Student: How can a binder grip a site where acidic side chains, which favor water, sit among aromatic rings, which favor burial? This one is on a DUF6878 domain-containing protein from Roseobacteraceae, and the binder is a nanobody.

Target sequence: MELLAQLRALGISEVAVDYEGYGDSGSVEDVTVQPAEVNLPEPLVTEVGDFAWSLAYHHHPGFENNEGGYGTLSWDITADSITLDHADRYVECSHSYVEGL

Starting nanobody: QVQLVESGGGLVQAGGSLRLACIASGRTDSIRATAWFRQAPGKEREFVAAIIRVGGFTYYGESVKGRFTISRDNAKNTVYLQMNRLKPEDTAVYFCAALTSFPPPPERPERYDFWGQGTQVTVSS

In silico complex, binder last:
Amino acid sequence: MELLAQLRALGISEVAVDYEGYGDSGSVEDVTVQPAEVNLPEPLVTEVGDFAWSLAYHHHPGFENNEGGYGTLSWDITADSITLDHADRYVECSHSYVEGL
Amino acid sequence: QVQLVESGGGLVQAGGSLRLACIASGRTDSIRATAWFRQAPGKEREFVAAIIRVGGFTYYGESVKGRFTISRDNAKNTVYLQMNRLKPEDTAVYFCAALTSFPPPPERPERYDFWGQGTQVTVSS
Repeated sequence: MELLAQLRALGISEVAVDYEGYGDSGSVEDVTVQPAEVNLPEPLVTEVGDFAWSLAYHHHPGFENNEGGYGTLSWDITADSITLDHADRYVECSHSYVEGL
Repeated sequence: QVQLVESGGGLVQAGGSLRLACIASGRTDSIRATAWFRQAPGKEREFVAAIIRVGGFTYYGESVKGRFTISRDNAKNTVYLQMNRLKPEDTAVYFCAALTSFPPPPERPERYDFWGQGTQVTVSS
């Protein structure tokens, strides 16, 4: 059964997935649904997480490397509309110079 | 739990086509991604293609992009690699691999839990 169809059959209208990547690795930090009282079965939690990670990776290949990145996938199940709010981390260096020592 | 058997390898002239099949058995519902890797003698294992179970996202190594297509038939627990416009540099042993844990970068071979024994593909000039 298609993931969207399974979510609709459970009466879910929204899904939000928080993910993070760092050090050449990644994880799904949180999966939430609307209405909040619906219990998402563990196999579907896994599938929703895998979908979100794969979509983020598709749009940001390698984002998990080095300082990494994170984001939220928001899925309007009713409209079948997805948004991805993604952030990459980076390092800045603060330079200073001293003379006359 | 998961067993993978490759088939479809062989000898083909440059410019030809082959279709590899990776048939999965055992706890196939635990597979989260399936990939093909290849290794030529004296070289490191190279990522060829991967397909993610959820969403059907596909990824290709740069050297095969546009020529190879990965697909899945869930009813048969089989993943295919269609290889078109084959070149002598495609000569290698092709391995199917399955991932049952969280699917981070699909091109990383150390992430794959189960491997087939490999099938030889030889492309003559």

Tutor: All structures and binding effects here are computed predictions, not measurements. Numbering runs sequentially along each chain, not by an antibody scheme. Initially, the binder's CDR1 and CDR2 loops meet a target helix, while CDR3 reaches both that helix and a neighboring strand and loops.

Student: Would P103I, in CDR3, be a step backward for this binder?

Tutor: Yes, predicted binding worsens. Isoleucine rests against the target's D50 as proline does, but the backbone hydrogen bond to the target's W53 disappears. Proline's rigid ring may hold the loop in a suitable shape, and it stays.

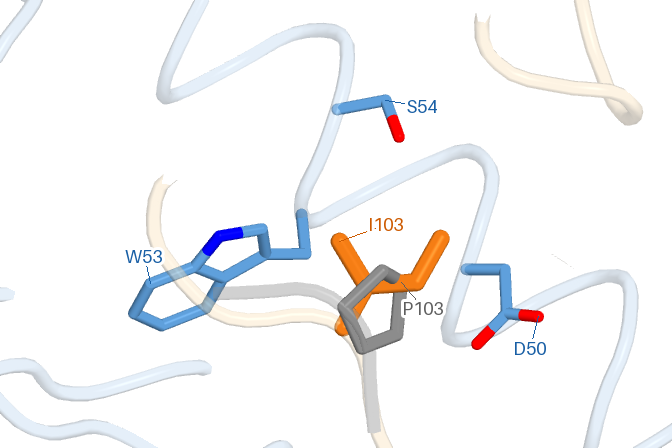
P103I near the target's D50, W53 and S54, with the old side chain gray, the new one orange and target residues blue. Throughout, dashed lines are the polar contacts of just the one model drawn; the text counts only contacts that most of the models share.

Student: Does the F57D variant, changed in CDR2, bind more tightly than the starting design?

Tutor: No, far less tightly in the prediction. The binder's F57 lies against F51, S54, L55 and H58 of the target helix, and with aspartate no reliable bound arrangement emerges. A short, charged group probably cannot replace that broad nonpolar surface, so phenylalanine remains.

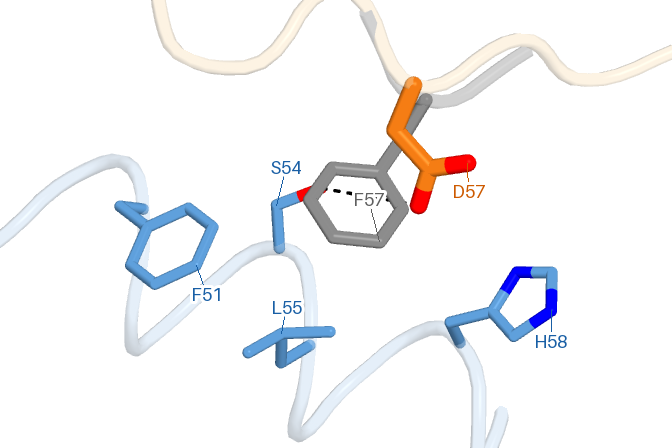
F57D beside the target's F51, S54, L55 and H58.

Student: After I52D, also in CDR2, does binding go down?

Tutor: No, it is predicted to go up. Isoleucine only grazes the target's S54, whereas aspartate hydrogen-bonds to it, plausibly a better match for a hydroxyl. Other contacts shift too: the binder's Y59 gains the target's H58, while its P105 loses the target's E64. I52D is carried forward.

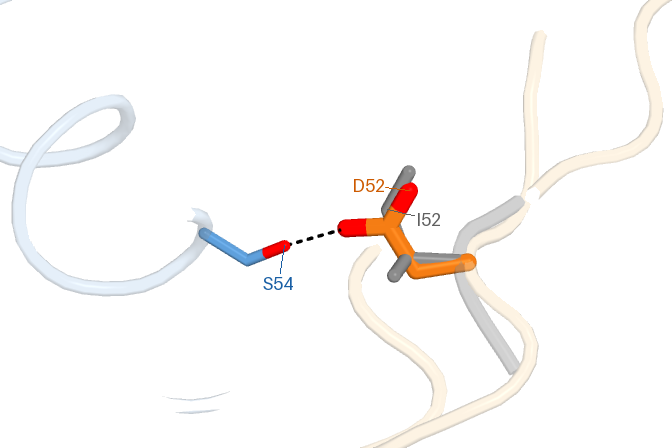
I52D beside the target's S54.

Student: Rank R32T, in CDR1, against the best design so far: which binds more strongly?

Tutor: The best design so far, by a wide predicted margin. The binder's R32 forms a salt bridge with the target's D50, and the threonine variant cannot be placed with confidence. Threonine presumably lacks the charge and reach for that pairing, so arginine stays.

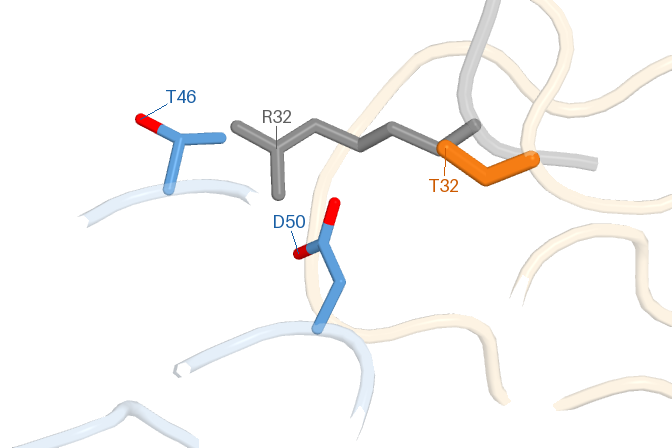
R32T near the target's T46 and D50.

Student: Would P105I, in CDR3, be a step backward?

Tutor: No, a predicted step forward. Proline touches the target's Y57, while isoleucine reaches both Y57 and E64. The binder's P104 also gains a backbone hydrogen bond to the target's W53, though its F57 leaves the target's F51. A larger nonpolar side chain on a freer backbone may fit better. P105I is kept.

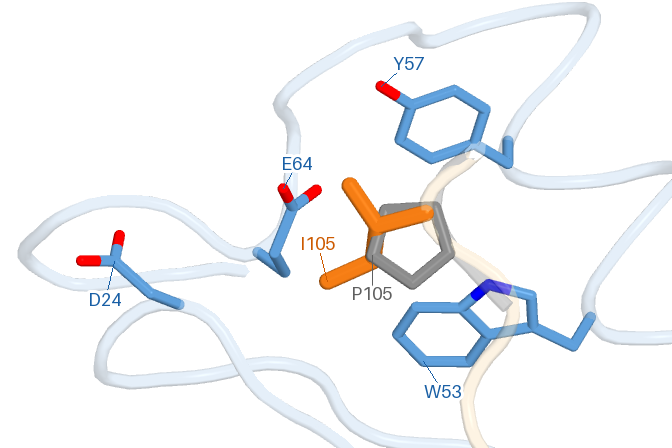
P105I among the target's D24, W53, Y57 and E64.

Student: Does F57E/F102L/P104I bind more tightly than the best design so far?

Tutor: No, it is predicted to bind far less tightly and is dropped. Beforehand, the binder's F57 covers the target's S54, L55 and H58, its F102 meets the target's S27, V28, D50 and W53, and its P104 also holds W53. The variant has no dependable pose, so its contacts are unknown, and no single replacement can be blamed.

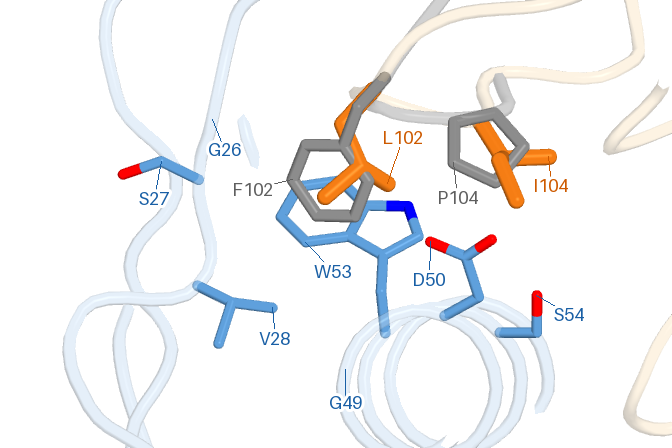
F102L/P104I near the target's G26, S27, V28, D50 and W53.

Student: After R32F, does binding go down?

Tutor: Yes, predicted binding falls sharply, so R32 stays. Phenylalanine still leans on the target's D50 but cannot form the salt bridge, and a new backbone hydrogen bond from the binder's G55 to the target's S54 does not compensate. Together with threonine, this suggests that charge matters more than bulk here.

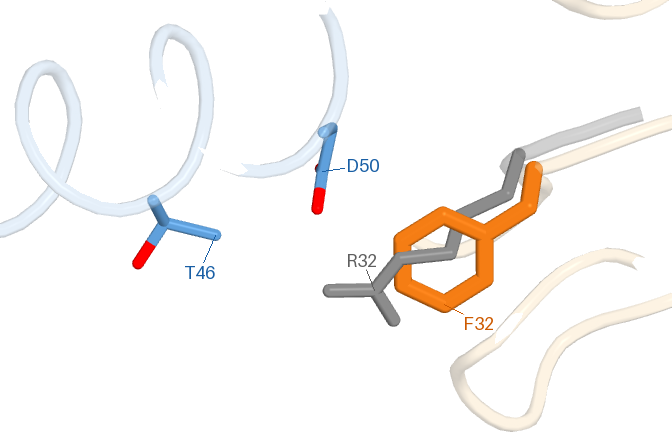
R32F near the target's T46 and D50.

Student: Which binds more strongly, F102N in CDR3 or the best design so far?

Tutor: The best design so far is predicted to be much stronger. Phenylalanine spans the target's S27, V28, D50 and W53, whereas asparagine makes no lasting contact. A small polar amide seems unable to fill this space between strand and helix. Despite new contacts elsewhere in CDR3, the replacement is discarded.

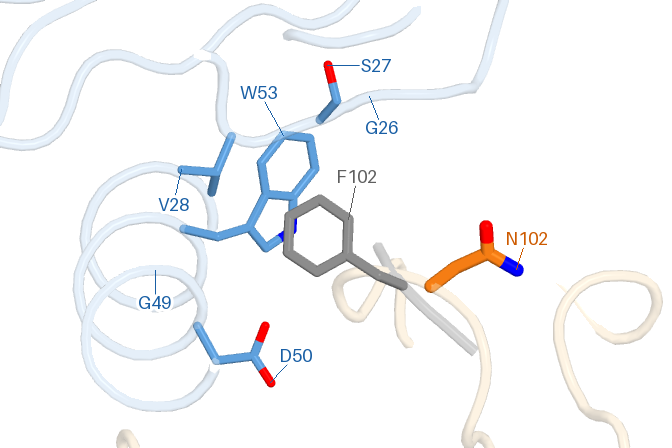
F102N among the target's G26, S27, V28, D50 and W53.

Student: Would P106A, in CDR3, set the binder back?

Tutor: No, the prediction is more like standing still. Proline rests on the target's Y57, which alanine merely brushes. That packing may be modest, or offset by gains such as a hydrogen bond from the binder's Y59 to the target's H58 backbone. With no clear benefit, P106 remains.

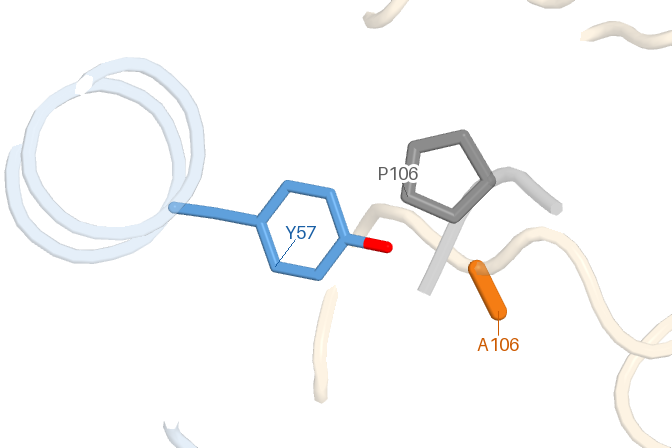
P106A beside the target's Y57.

Student: Does F102W bind more tightly than the best design so far?

Tutor: No, less tightly by prediction. Tryptophan retains the target's S27, V28 and W53, adds G26, and trades packing on D50 for a hydrogen bond. The binder's P103 loses the target's G26, but the contacts do not readily explain the decline. The larger ring may fit less comfortably, and F102 stays.

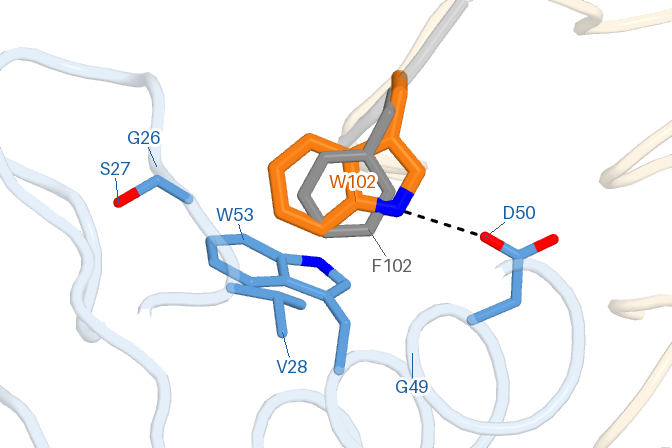
F102W among the target's G26, S27, V28, D50 and W53.

Student: After F57Y in the binder, does binding drop?

Tutor: No, it is predicted to stay level. Both rings lie against the target's S54, L55 and H58, suggesting that the ring does the work and the hydroxyl adds little. Phenylalanine is retained.

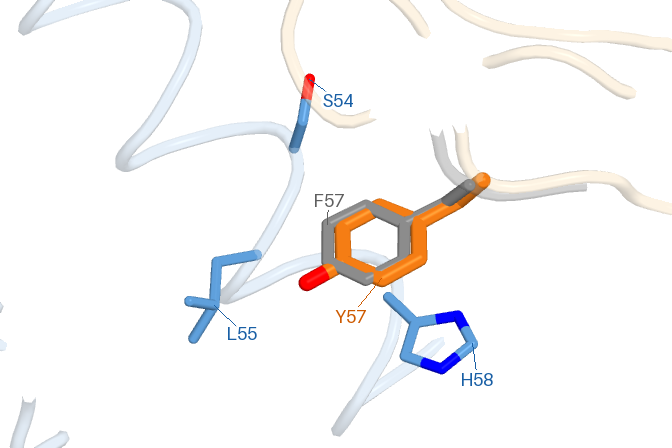
F57Y beside the target's S54, L55 and H58.

Student: How does P104I/R108Y/R111Y, all in CDR3, rank against the best design so far?

Tutor: The variant appears stronger in the prediction. Isoleucine keeps proline's packing and backbone hydrogen bond with the target's W53 and adds contact with D50. Binder position 108 gives up its salt bridge to the target's D24 and only skims the target's Y57. Position 111, previously without a stable contact, now hydrogen-bonds to the backbone of D24. All three are carried forward, though this round cannot divide the credit.

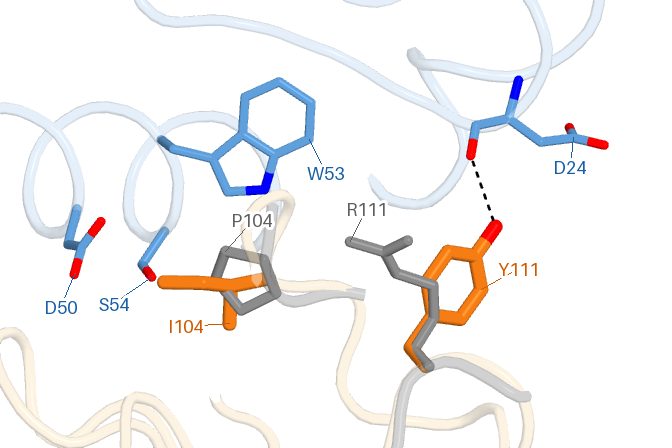
P104I/R111Y near the target's D24, D50, W53 and S54.

Student: Would F57Y/T58Y/I105H be a step backward?

Tutor: Yes, a large one in predicted binding, and it is set aside. Binder position 57 keeps its contacts, while position 58 loses a faint touch on the target's H58, and the binder's Y59 leaves H58 too. Histidine at 105 gives up the target's Y57 but hydrogen-bonds to E64 and the D24 backbone. F57Y alone is neutral, so suspicion falls on the other two, without separating them.

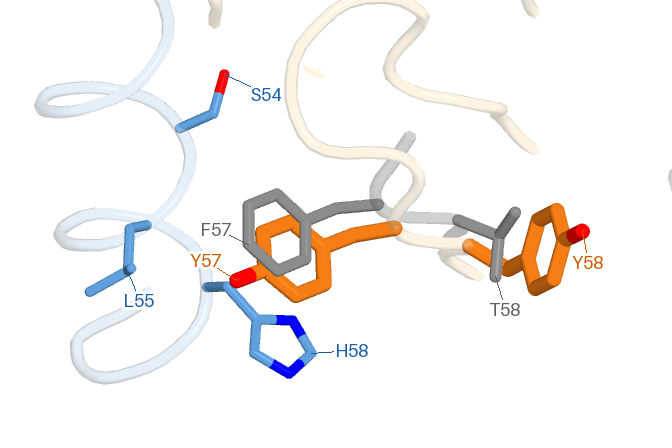
F57Y/T58Y beside the target's S54, L55 and H58.

Student: Does R53H/I104V/Y111H bind more tightly than the best design so far?

Tutor: No, modelled binding is weaker, so none is kept. Binder position 53, in CDR2, has no persistent contact either way. Valine preserves the backbone hydrogen bond to the target's W53 but loses packing on D50 and W53, and histidine at 111 loses the hydrogen bond to the target's D24. Shorter reach at either position could be responsible.

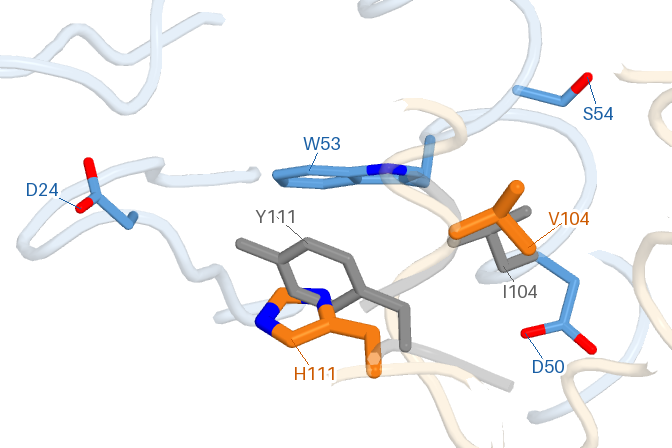
I104V/Y111H near the target's D24, D50, W53 and S54.

Student: After P106E, does binding go down?

Tutor: Yes, steeply in the prediction, so proline stays. Glutamate loses contact with the target's Y57, and the binder's adjacent E107 loses both its hydrogen bond and its packing there. Since alanine is tolerated, removing proline is probably not the main problem. An extra negative charge beside E107, facing an acidic target, may displace the loop.

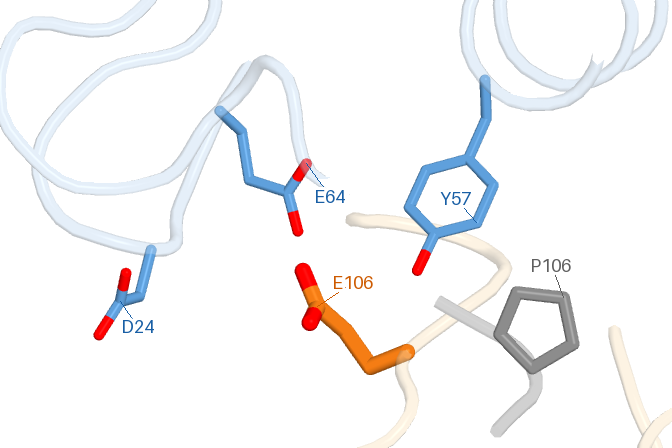
P106E near the target's D24, Y57 and E64.

Student: Rank I104P against the best design so far: which is stronger?

Tutor: The best design so far is computed to bind more strongly. Restoring proline preserves the packing and backbone hydrogen bond with the target's W53 but loses D50. This isolates position 104 and supports keeping isoleucine, perhaps because it covers more of the helix.

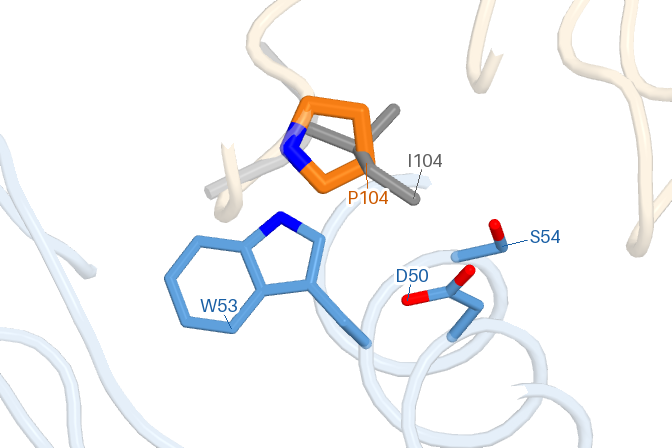
I104P beside the target's D50, W53 and S54.

Student: Would F102L on its own be a step backward?

Tutor: Yes, predicted binding worsens greatly. Leucine still meets the target's V28 and W53 but loses G26 and S27 on the strand. Being nonpolar is apparently not enough, as a flat ring covers surface that a branched chain misses. F102 remains.

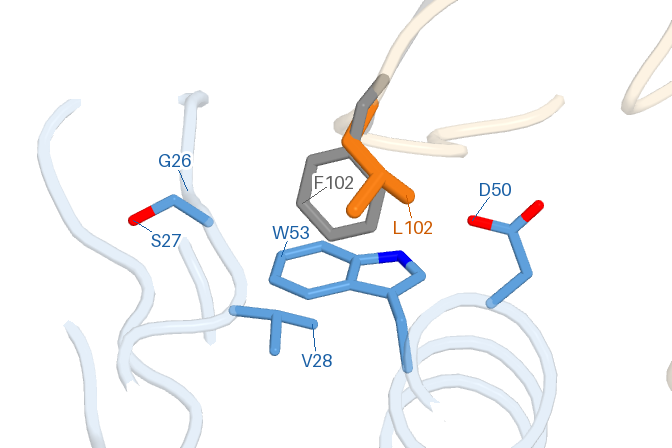
F102L among the target's G26, S27, V28, D50 and W53.

Student: Does F102Y/I104M/E107Y bind more tightly than the best design so far?

Tutor: No, it is expected to bind less tightly and is not adopted. Tyrosine at 102 leaves the target's G26, S27, V28 and W53, only grazing S25. Methionine keeps the backbone hydrogen bond but moves its packing from the target's D50 and W53 to Y57. Tyrosine at 107 touches that same Y57 without glutamate's hydrogen bond. Any of these could contribute.

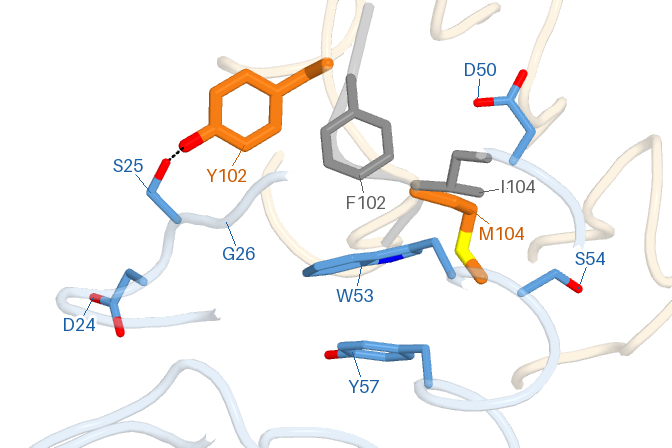
F102Y/I104M near the target's S25, G26, D50, W53 and Y57.

Student: Which design is best overall?

Tutor: The one carrying I52D/P104I/P105I/R108Y/R111Y. It is predicted to bind far better than the start, with a confidently modelled interface.

Final nanobody: QVQLVESGGGLVQAGGSLRLACIASGRTDSIRATAWFRQAPGKEREFVAAIDRVGGFTYYGESVKGRFTISRDNAKNTVYLQMNRLKPEDTAVYFCAALTSFPIIPEYPEYYDFWGQGTQVTVSS

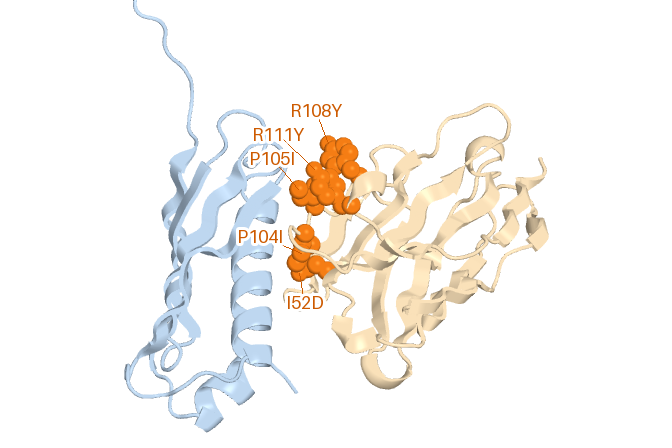
The whole final complex, with the target pale blue, the binder pale orange and side chains that differ from the start as orange spheres.

Student: What does this target want from a binder?

Tutor: The predictions favor three anchors on the binder. Arginine at 32 pairs with the target's D50. Phenylalanine or tyrosine at 57 covers the target's S54, L55 and H58. Phenylalanine at 102 bridges the target's strand and W53.

Around these, they favor aspartate at 52 to hydrogen-bond with the target's S54, isoleucine at 104 against the target's D50 and W53, and isoleucine at 105 against the target's Y57 and E64. The binder's E107 and Y111 supply hydrogen bonds, though neither is tested alone.

They argue against an acid at binder position 57 or 106, isoleucine in place of P103, removing the positive charge at 32, and exchanging F102 for either a smaller side chain or a bulkier ring.